# Substitutions in a minibinder against a VanW family protein

The target is a VanW family protein from Cyanophyceae.

Target sequence: MKNLLPPRLRLYIKICLRKLIDTVTGRSARFVSYSKHRVERGASFNPQIVMTQPIYINEFSANKIYNLKLATQQIENLTIQPGQIFSFWHLVGNPNQSRGYVIGRTLVQNELKASYGGGLCQLSGLLYLLALKAGLSVLERTAHSQDIYTEQTRFAPLGSDATVVYGYKDLRLQNNLPFSICFRFQVQDQAITAMLCAAEPVLEYKIEFIHQPLPDGVRVDTLRYELNNLFFQEVTTTIYKIQSVPQKQELQPADS

Starting minibinder: EPSPEAAADLRKLLEALPERERFFREVLDLLSPERRETFLAIREEYKRTGRVTPEAVRFFEELR

Structure prediction before any mutation:
């Protein structure tokens, strides 16, 4: 029997449990947090890996851009020291109306949904792909259960997505490099650029997404190796189910 | 198959509960009576044996 608690109470319980688990496991002690000093230090770093993805125009793209600007401001220039953990939600916080977020669109189970903070999954997917290219450790990442993009709406390789749902799904990255890094962004009308920045050169890995068809979906193996090295590391495997046939006029690309 | 990471997290939580019992009791009060009873049984089994079962880990994965 499912829990029938009000959604806000269920969310509060999830957040409290996650905080407790993070505390007792020692993870919360390593979370990067704001401080004025760390922001100033991060601003002096130089871009080492730069990625740009399109933001396709639709009825919600203006709101998506607004939400992306709010979220990137919470992440930008924050120094992540060796061993520290970047947690998407720990920095961004609840993307609700009271914090200024607007309604964006999310595709859930082939249905169009509207929620405050909609569109932030493009940012988390971009950060995940940056982390892969920089060789960072990925402590938590959740893929979409289905491939939700067409050729005309796809802005990143299948396999590079990272779903974030406040209280339920986080993106967590650990800086395993021997020097500090930070993220920097440019959010424009039709594109978002993310930069991984450091004072030291960052070795950029080549990331390949290998597709294997399955009877009911696609298996995607994520491989990582140095640009001049033929040996690879298998990072993860993601299974995407085949989308059920969408109802006409209801299925549009979602930003999550 | 329950994940090894979830099992490790549950073990750490169960070991920390005596020091955080008041906070956790507030969370338990918000759960259904059935889920509360199940988690308390898991805690008692852990206190008695030092073990968490695959069933306990699956419950924890659904809870978190």

All structures and binding changes here are computed and scored by a model, not measured in the lab.

Round 1. Problem: Binder Arg35, in helix 3, has no consistent contact with the target. What does Arg35→Asn do? Solution: The variant is about level by the score, so the starting design stays. Asn35 grazes target Lys2, and binder Glu62 gains a backbone hydrogen bond to target Lys14, but neither seems to count for much.

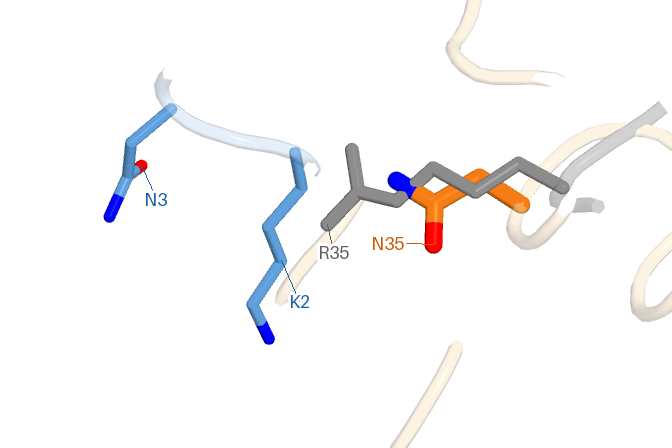
Arg35→Asn, with the old side chain in gray, the new one in orange, and target Lys2 and Asn3 in blue. The close-ups each come from a single predicted structure, whose polar contacts are dashed; the text goes by what most predictions agree on, which may be fewer bonds.

Round 2. Problem: Binder Leu13, in helix 1, rests on target Leu20. In helix 2, Val27 meets target Leu17, and Leu30 meets target Leu9, Tyr12 and Ile13. How do Leu13→Ala, Val27→Asp and Leu30→Arg fare together? Solution: The variant is far inferior by the score and is dropped. The model cannot place it reliably. Shrinking one nonpolar side chain and charging two others probably spoils the fit to a greasy surface, though the effects cannot be separated here.

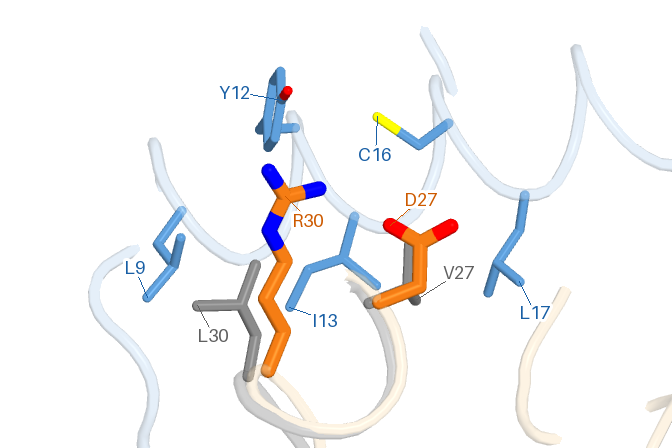
Val27→Asp and Leu30→Arg, overlaid on the earlier pose beside target Leu9, Tyr12, Ile13, Cys16 and Leu17.

Round 3. Problem: Binder Asp9, in helix 1, touches target Ile21 and forms a salt bridge with target Arg27. In helix 2, Arg20 lies against target Leu20, and Phe23 against target Cys16 and Leu20. What follows from Asp9→Glu, Arg20→Gln and Phe23→Gln? Solution: Predicted binding is much weaker, and the set is not kept. With no dependable pose, contacts cannot show which substitution is responsible.

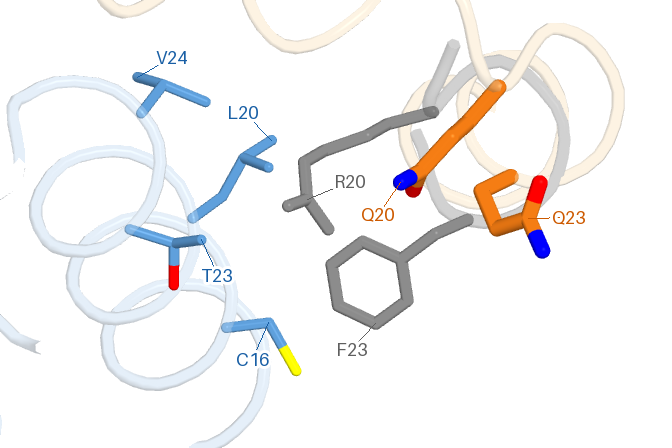
Phe23→Gln and Arg20→Gln, overlaid on the earlier pose beside target Cys16, Leu20, Thr23 and Val24.

Round 4. Problem: Binder Lys12, in helix 1, leans on target Thr25. What happens with Lys12→Ala? Solution: Predicted binding is essentially unchanged, and lysine stays. Alanine only brushes target Val24 and Thr25, which suggests that the longer side chain's contact contributes little.

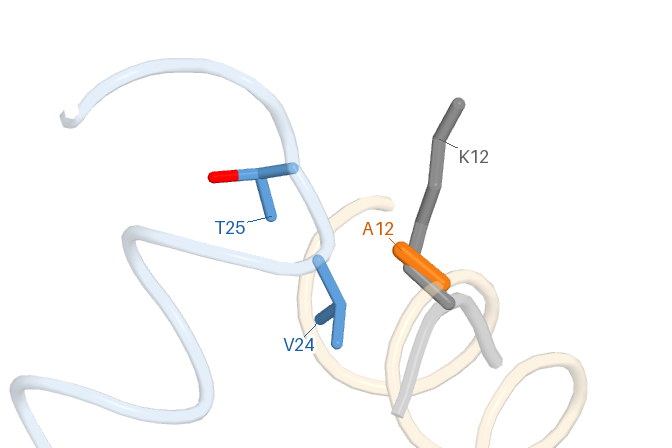
Lys12→Ala beside target Val24 and Thr25.

Round 5. Problem: Binder Lys12 touches target Thr25, binder Leu13 touches target Leu20, and binder Leu30 touches target Leu9, Tyr12 and Ile13. What about Lys12→Asn, Leu13→Tyr and Leu30→Ala? Solution: By the score, this combination is far inferior, and it is discarded. No reliable complex emerges. Tyrosine might crowd the interface while alanine leaves a gap, but this round isolates neither effect.

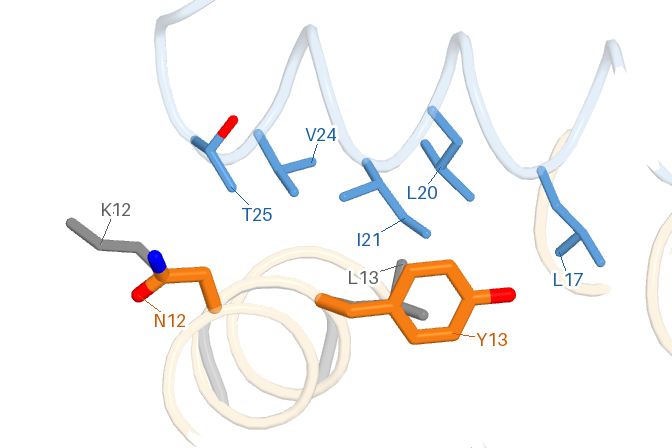
Leu13→Tyr and Lys12→Asn, overlaid on the earlier pose beside target Leu17, Leu20, Ile21, Val24 and Thr25.

Round 6. Problem: Binder Asp9 sits against target Ile21 and pairs with target Arg27. What does Asp9→Asn do alone? Solution: The variant is predicted to bind much more weakly, so aspartate stays. Its placement on the target is uncertain. Asparagine is nearly the same size but uncharged, which points to the lost salt bridge as a likely cause.

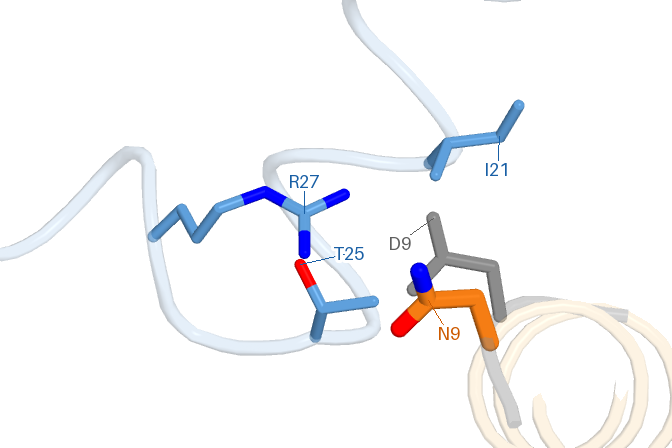
Asp9→Asn, overlaid on the earlier pose beside target Ile21, Thr25 and Arg27.

Round 7. Problem: Binder Arg20 lies along target Leu20. How does Arg20→Lys compare? Solution: The two are roughly tied by the score, and arginine remains. Lysine also reaches target Leu20, while binder Leu13 picks up target Val24 and binder Leu30 loses target Leu9. Either residue's long hydrocarbon stem can presumably supply this contact.

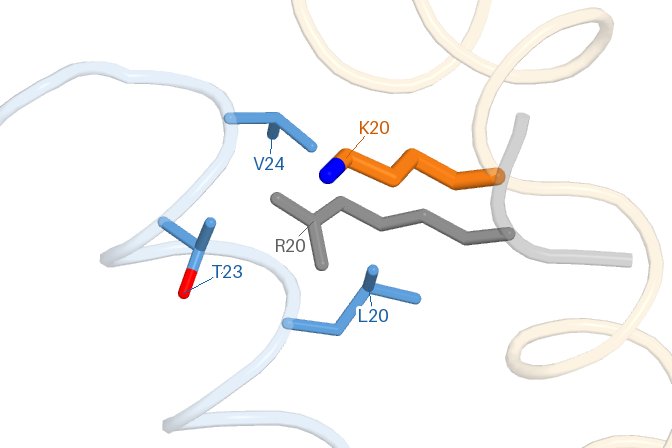
Arg20→Lys beside target Leu20, Thr23 and Val24.

Round 8. Problem: Binder Asp9 has a nonpolar partner, target Ile21, and a charged one, target Arg27. What comes of Asp9→Leu? Solution: The result is far inferior by the score and is set aside. The model finds no convincing pose. Leucine could suit the isoleucine, but like asparagine it cannot form a salt bridge, strengthening the case for a negative charge here.

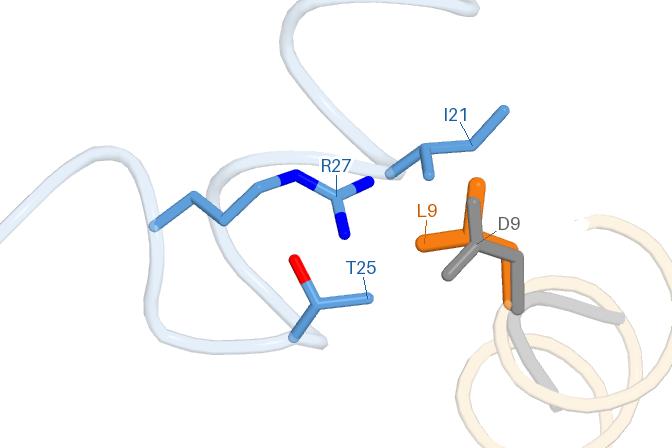
Asp9→Leu, overlaid on the earlier pose beside target Ile21, Thr25 and Arg27.

Round 9. Problem: Binder Lys12 contacts target Thr25. In helix 2, Phe24 skims target Leu17 and Leu20, and Leu30 covers target Leu9, Tyr12 and Ile13. What do Lys12→Arg, Phe24→Tyr and Leu30→Lys do together? Solution: The model predicts much weaker binding, and none is kept. There is no trustworthy pose to inspect. A charge in the nonpolar patch around binder position 30 is a plausible cause, though the other substitutions may contribute.

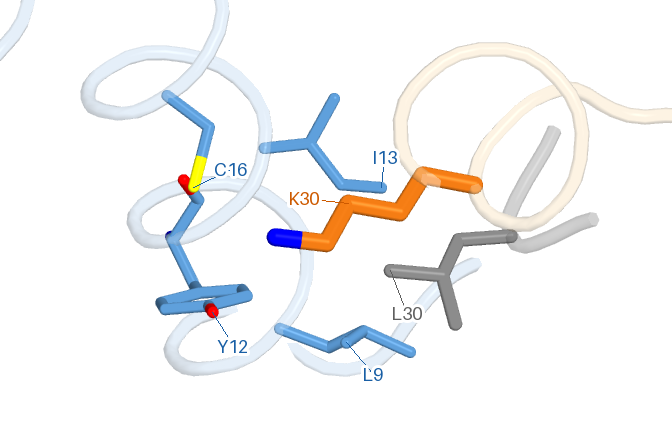
Leu30→Lys, overlaid on the earlier pose beside target Leu9, Tyr12, Ile13 and Cys16.

Round 10. Problem: Binder Asp9 engages target Ile21 and Arg27. In helix 2, Glu26 has no regular target partner, while Leu30 meets target Leu9, Tyr12 and Ile13. How do Asp9→Asn, Glu26→Arg and Leu30→Arg fare? Solution: The variant is far inferior by the score, leaving the start as the best design so far. Its pose is unresolved. Asp9→Asn caused a large drop alone, so this says little about either arginine.

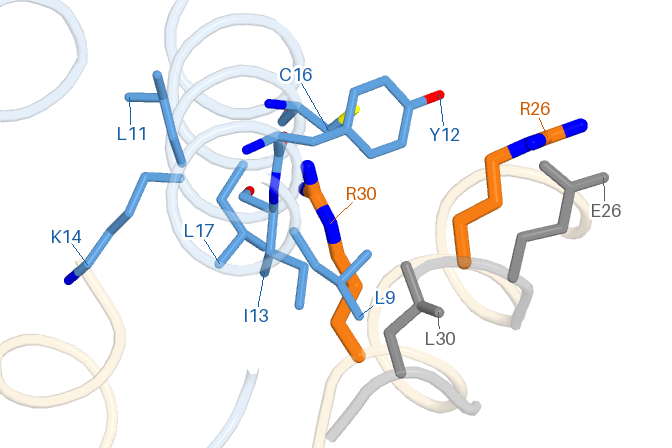
Leu30→Arg and Glu26→Arg, overlaid on the earlier pose beside target residues including Leu9, Tyr12, Ile13 and Cys16.

Round 11. Problem: Binder Phe23 sets its ring against target Cys16 and Leu20. What does Phe23→Gln do by itself? Solution: This variant is predicted to bind more tightly and becomes the best design so far. Gln23 keeps only the contact with target Leu20, while binder Leu13 gains target Val24 and binder Leu30 loses target Leu9. Those last two shifts also appear in round 7 without benefit, so the contacts do not explain the gain. The drop in round 3 evidently involves its other substitutions.

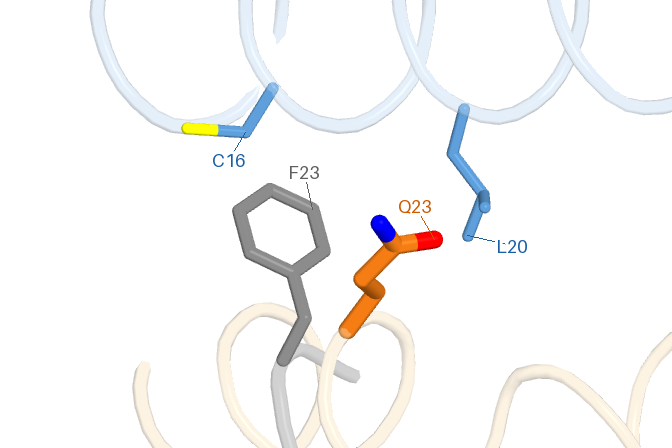
Phe23→Gln beside target Cys16 and Leu20.

Round 12. Problem: Binder Phe60, in helix 4, rests on target Ile21. With Gln23 in place, what is the effect of Phe60→Tyr? Solution: Tyrosine is superior by the score and is carried forward. It spans target Leu17 and Ile21, and binder Leu13 now reaches that isoleucine too. Fuller coverage of the target helix's nonpolar face is the likely reason, as no hydrogen bond to the target appears for the new hydroxyl.

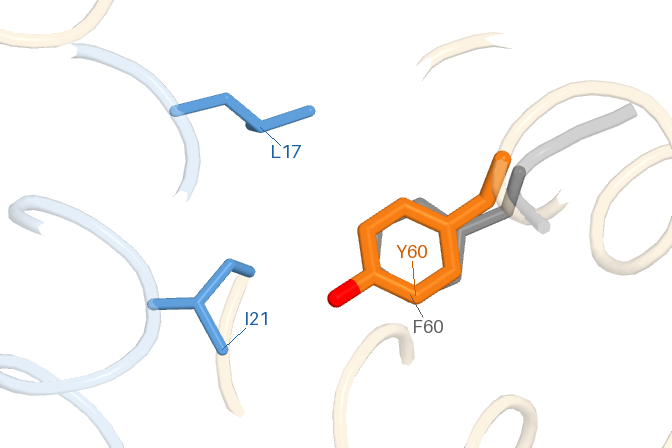
Phe60→Tyr beside target Leu17 and Ile21.

Round 13. Problem: Binder Leu30 now nestles among target Tyr12, Ile13 and Cys16. What happens with Leu30→Ile? Solution: The design is predicted to bind far more weakly, so leucine stays. Ile30 holds only target Ile13. Binder Arg20 gains target Val24, but binder Leu13, Val27 and Tyr60 lose target Ile21, Cys16 and Leu17, respectively. Isoleucine is similarly greasy but branches closer to the backbone, and that shape may unsettle packing across the interface.

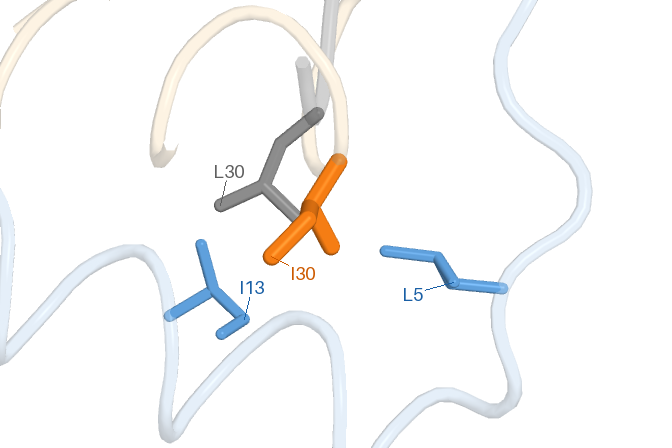
Leu30→Ile beside target Leu5 and Ile13, with the old binder overlaid on the new pose.

Round 14. Problem: Binder Leu13 now contacts target Leu20, Ile21 and Val24. How does Leu13→Ala fare alone? Solution: It is far inferior by the score and is not adopted. Alanine scarcely reaches target Ile21 and Val24. Binder Phe24 gains a contact with that valine, but apparently cannot make up for the leucine's missing bulk.

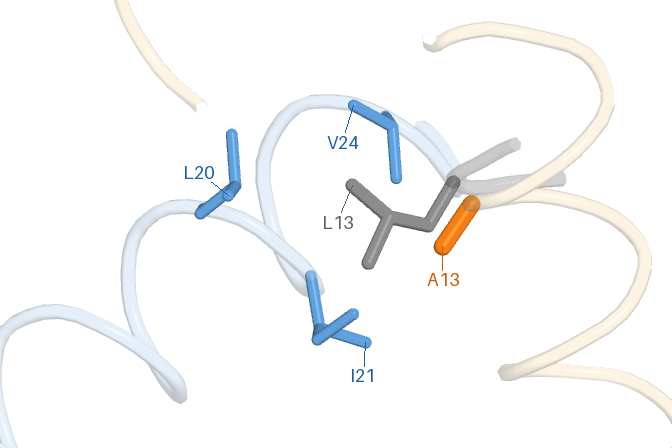
Leu13→Ala beside target Leu20, Ile21 and Val24.

Round 15. Problem: In binder helix 2, Arg20 lies on target Leu20, Phe24 grazes the same residue, and Val27 touches target Cys16. What do Arg20→Gln, Phe24→Val and Val27→Phe do together? Solution: The variant is predicted to bind more tightly, and all three are carried forward. Binder Phe27 stretches across target Ile13, Cys16, Leu17 and Leu20, binder Val24 meets target Leu20, and binder Gln20 meets target Val24. Binder Leu13 and Ala16 both lose that target valine. Moving the aromatic ring about one helical turn may aim it better at the nonpolar face, but no substitution can take the credit alone.

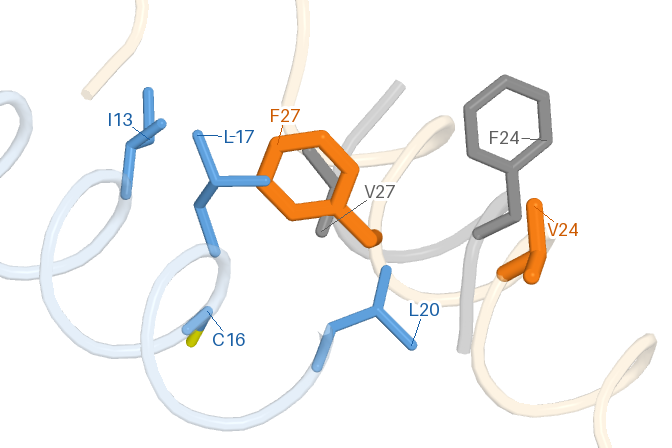
Val27→Phe and Phe24→Val beside target Ile13, Cys16, Leu17 and Leu20.

Round 16. Problem: In the best design so far, binder Leu30 touches target Tyr12 and Cys16. What does Leu30→Ser do? Solution: Predicted binding is much weaker, and leucine is retained. Serine contacts target Tyr12 and Ile13 but misses Cys16, and binder Phe27 loses target Ile13. A small polar residue probably fills this space poorly. Taken with round 13, this suggests that leucine's reach and shape matter.

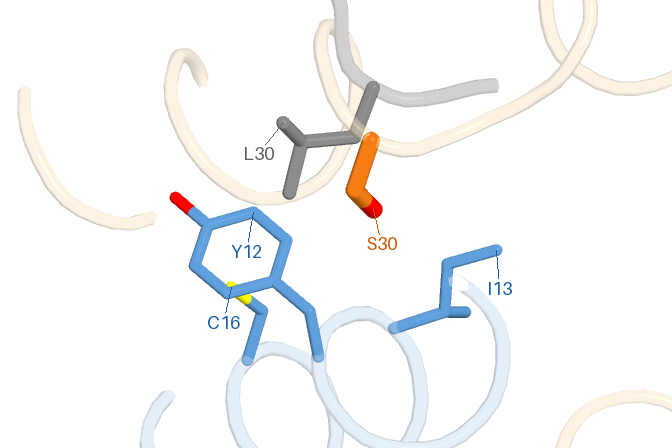
Leu30→Ser beside target Tyr12, Ile13 and Cys16.

Round 17. Problem: Binder Asp9 engages target Ile21 and Arg27, and binder Arg35 now brushes target Asn3 and Leu5. Arg64, at the binder's tail, makes a backbone hydrogen bond to target Lys14. What follows from Asp9→Phe, Arg35→Lys and Arg64→Trp? Solution: The set is far inferior by the score and is dropped. The model cannot settle on a pose. Losing the salt bridge would fit rounds 6 and 8, although the other substitutions cannot be cleared.

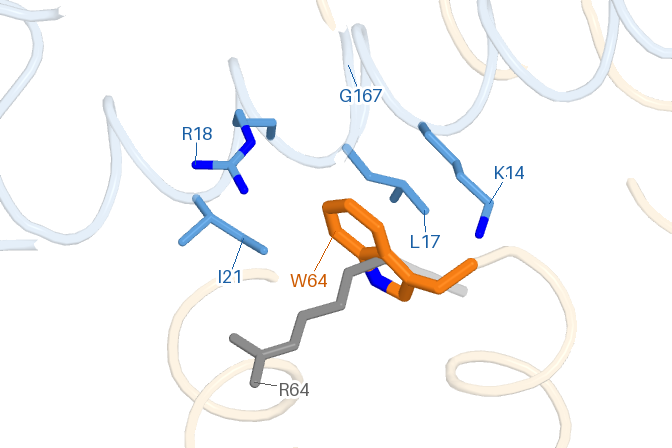
Arg64→Trp with target Lys14, Leu17, Arg18, Ile21 and Gly167.

Round 18. Problem: Binder Lys12 now lies against target Val24 and Thr25. What is the effect of Lys12→Tyr? Solution: The variant is predicted to bind much more weakly, so lysine stays. The pose shifts, and the tyrosine lands on target Pro47, Gln48 and Val50. Since alanine is tolerated in the starting design, the bulky ring seems a likelier cause than the loss of lysine.

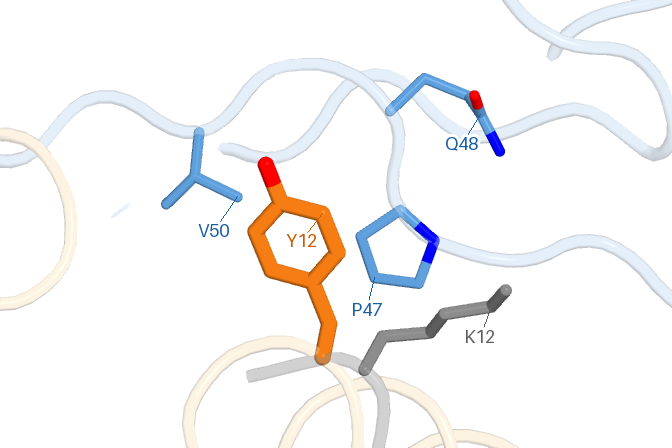
Lys12→Tyr beside target Pro47, Gln48 and Val50, with the old binder overlaid on the new pose.

The best design in the series is the one from round 15, carrying Arg20→Gln, Phe23→Gln, Phe24→Val, Val27→Phe and Phe60→Tyr. It is far superior to the start by the score, and its interface is modelled with confidence.

Final minibinder: EPSPEAAADLRKLLEALPEQERQVREFLDLLSPERRETFLAIREEYKRTGRVTPEAVRFYEELR

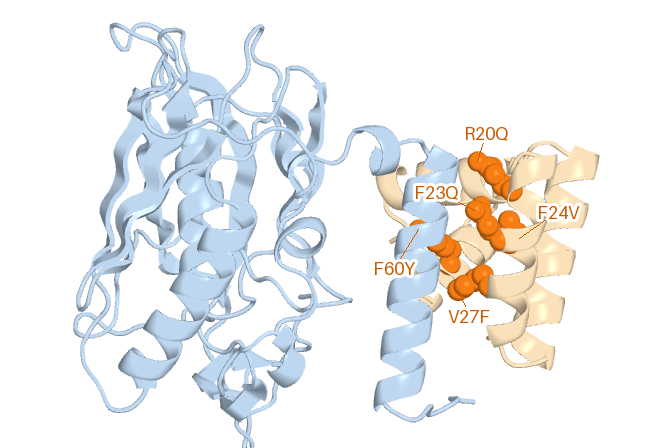
The whole final complex, with the target in pale blue, the binder in pale orange, and side chains that differ from the start as orange spheres.

What this target wants, according to the predictions, is close nonpolar packing along its helical face from Tyr12 to Val24, with polar contacts alongside. Three binder positions show the clearest sensitivity to single substitutions. Position 9 favors aspartate, which pairs with target Arg27. Position 13 favors leucine's bulk against target Leu20 and Ile21, and position 30 favors leucine's shape against target Tyr12 and Cys16.

The predictions also favor well-placed aromatic rings: binder Tyr60 over target Leu17 and Ile21, and binder Phe27 across the middle of the face, the latter tested only together with binder Gln20 and Val24. Glutamine is preferred to phenylalanine at binder position 23, for unclear reasons. Binder Leu63 and Arg64 add backbone hydrogen bonds to target Lys14, though neither is tested alone.

The substitutions to avoid in the binder are those that remove the charge at position 9, shrink Leu13, replace Leu30 even with isoleucine, or put a bulky tyrosine at position 12. Charged residues at positions 27 and 30 also look unfavorable, although that evidence comes only from combined substitutions.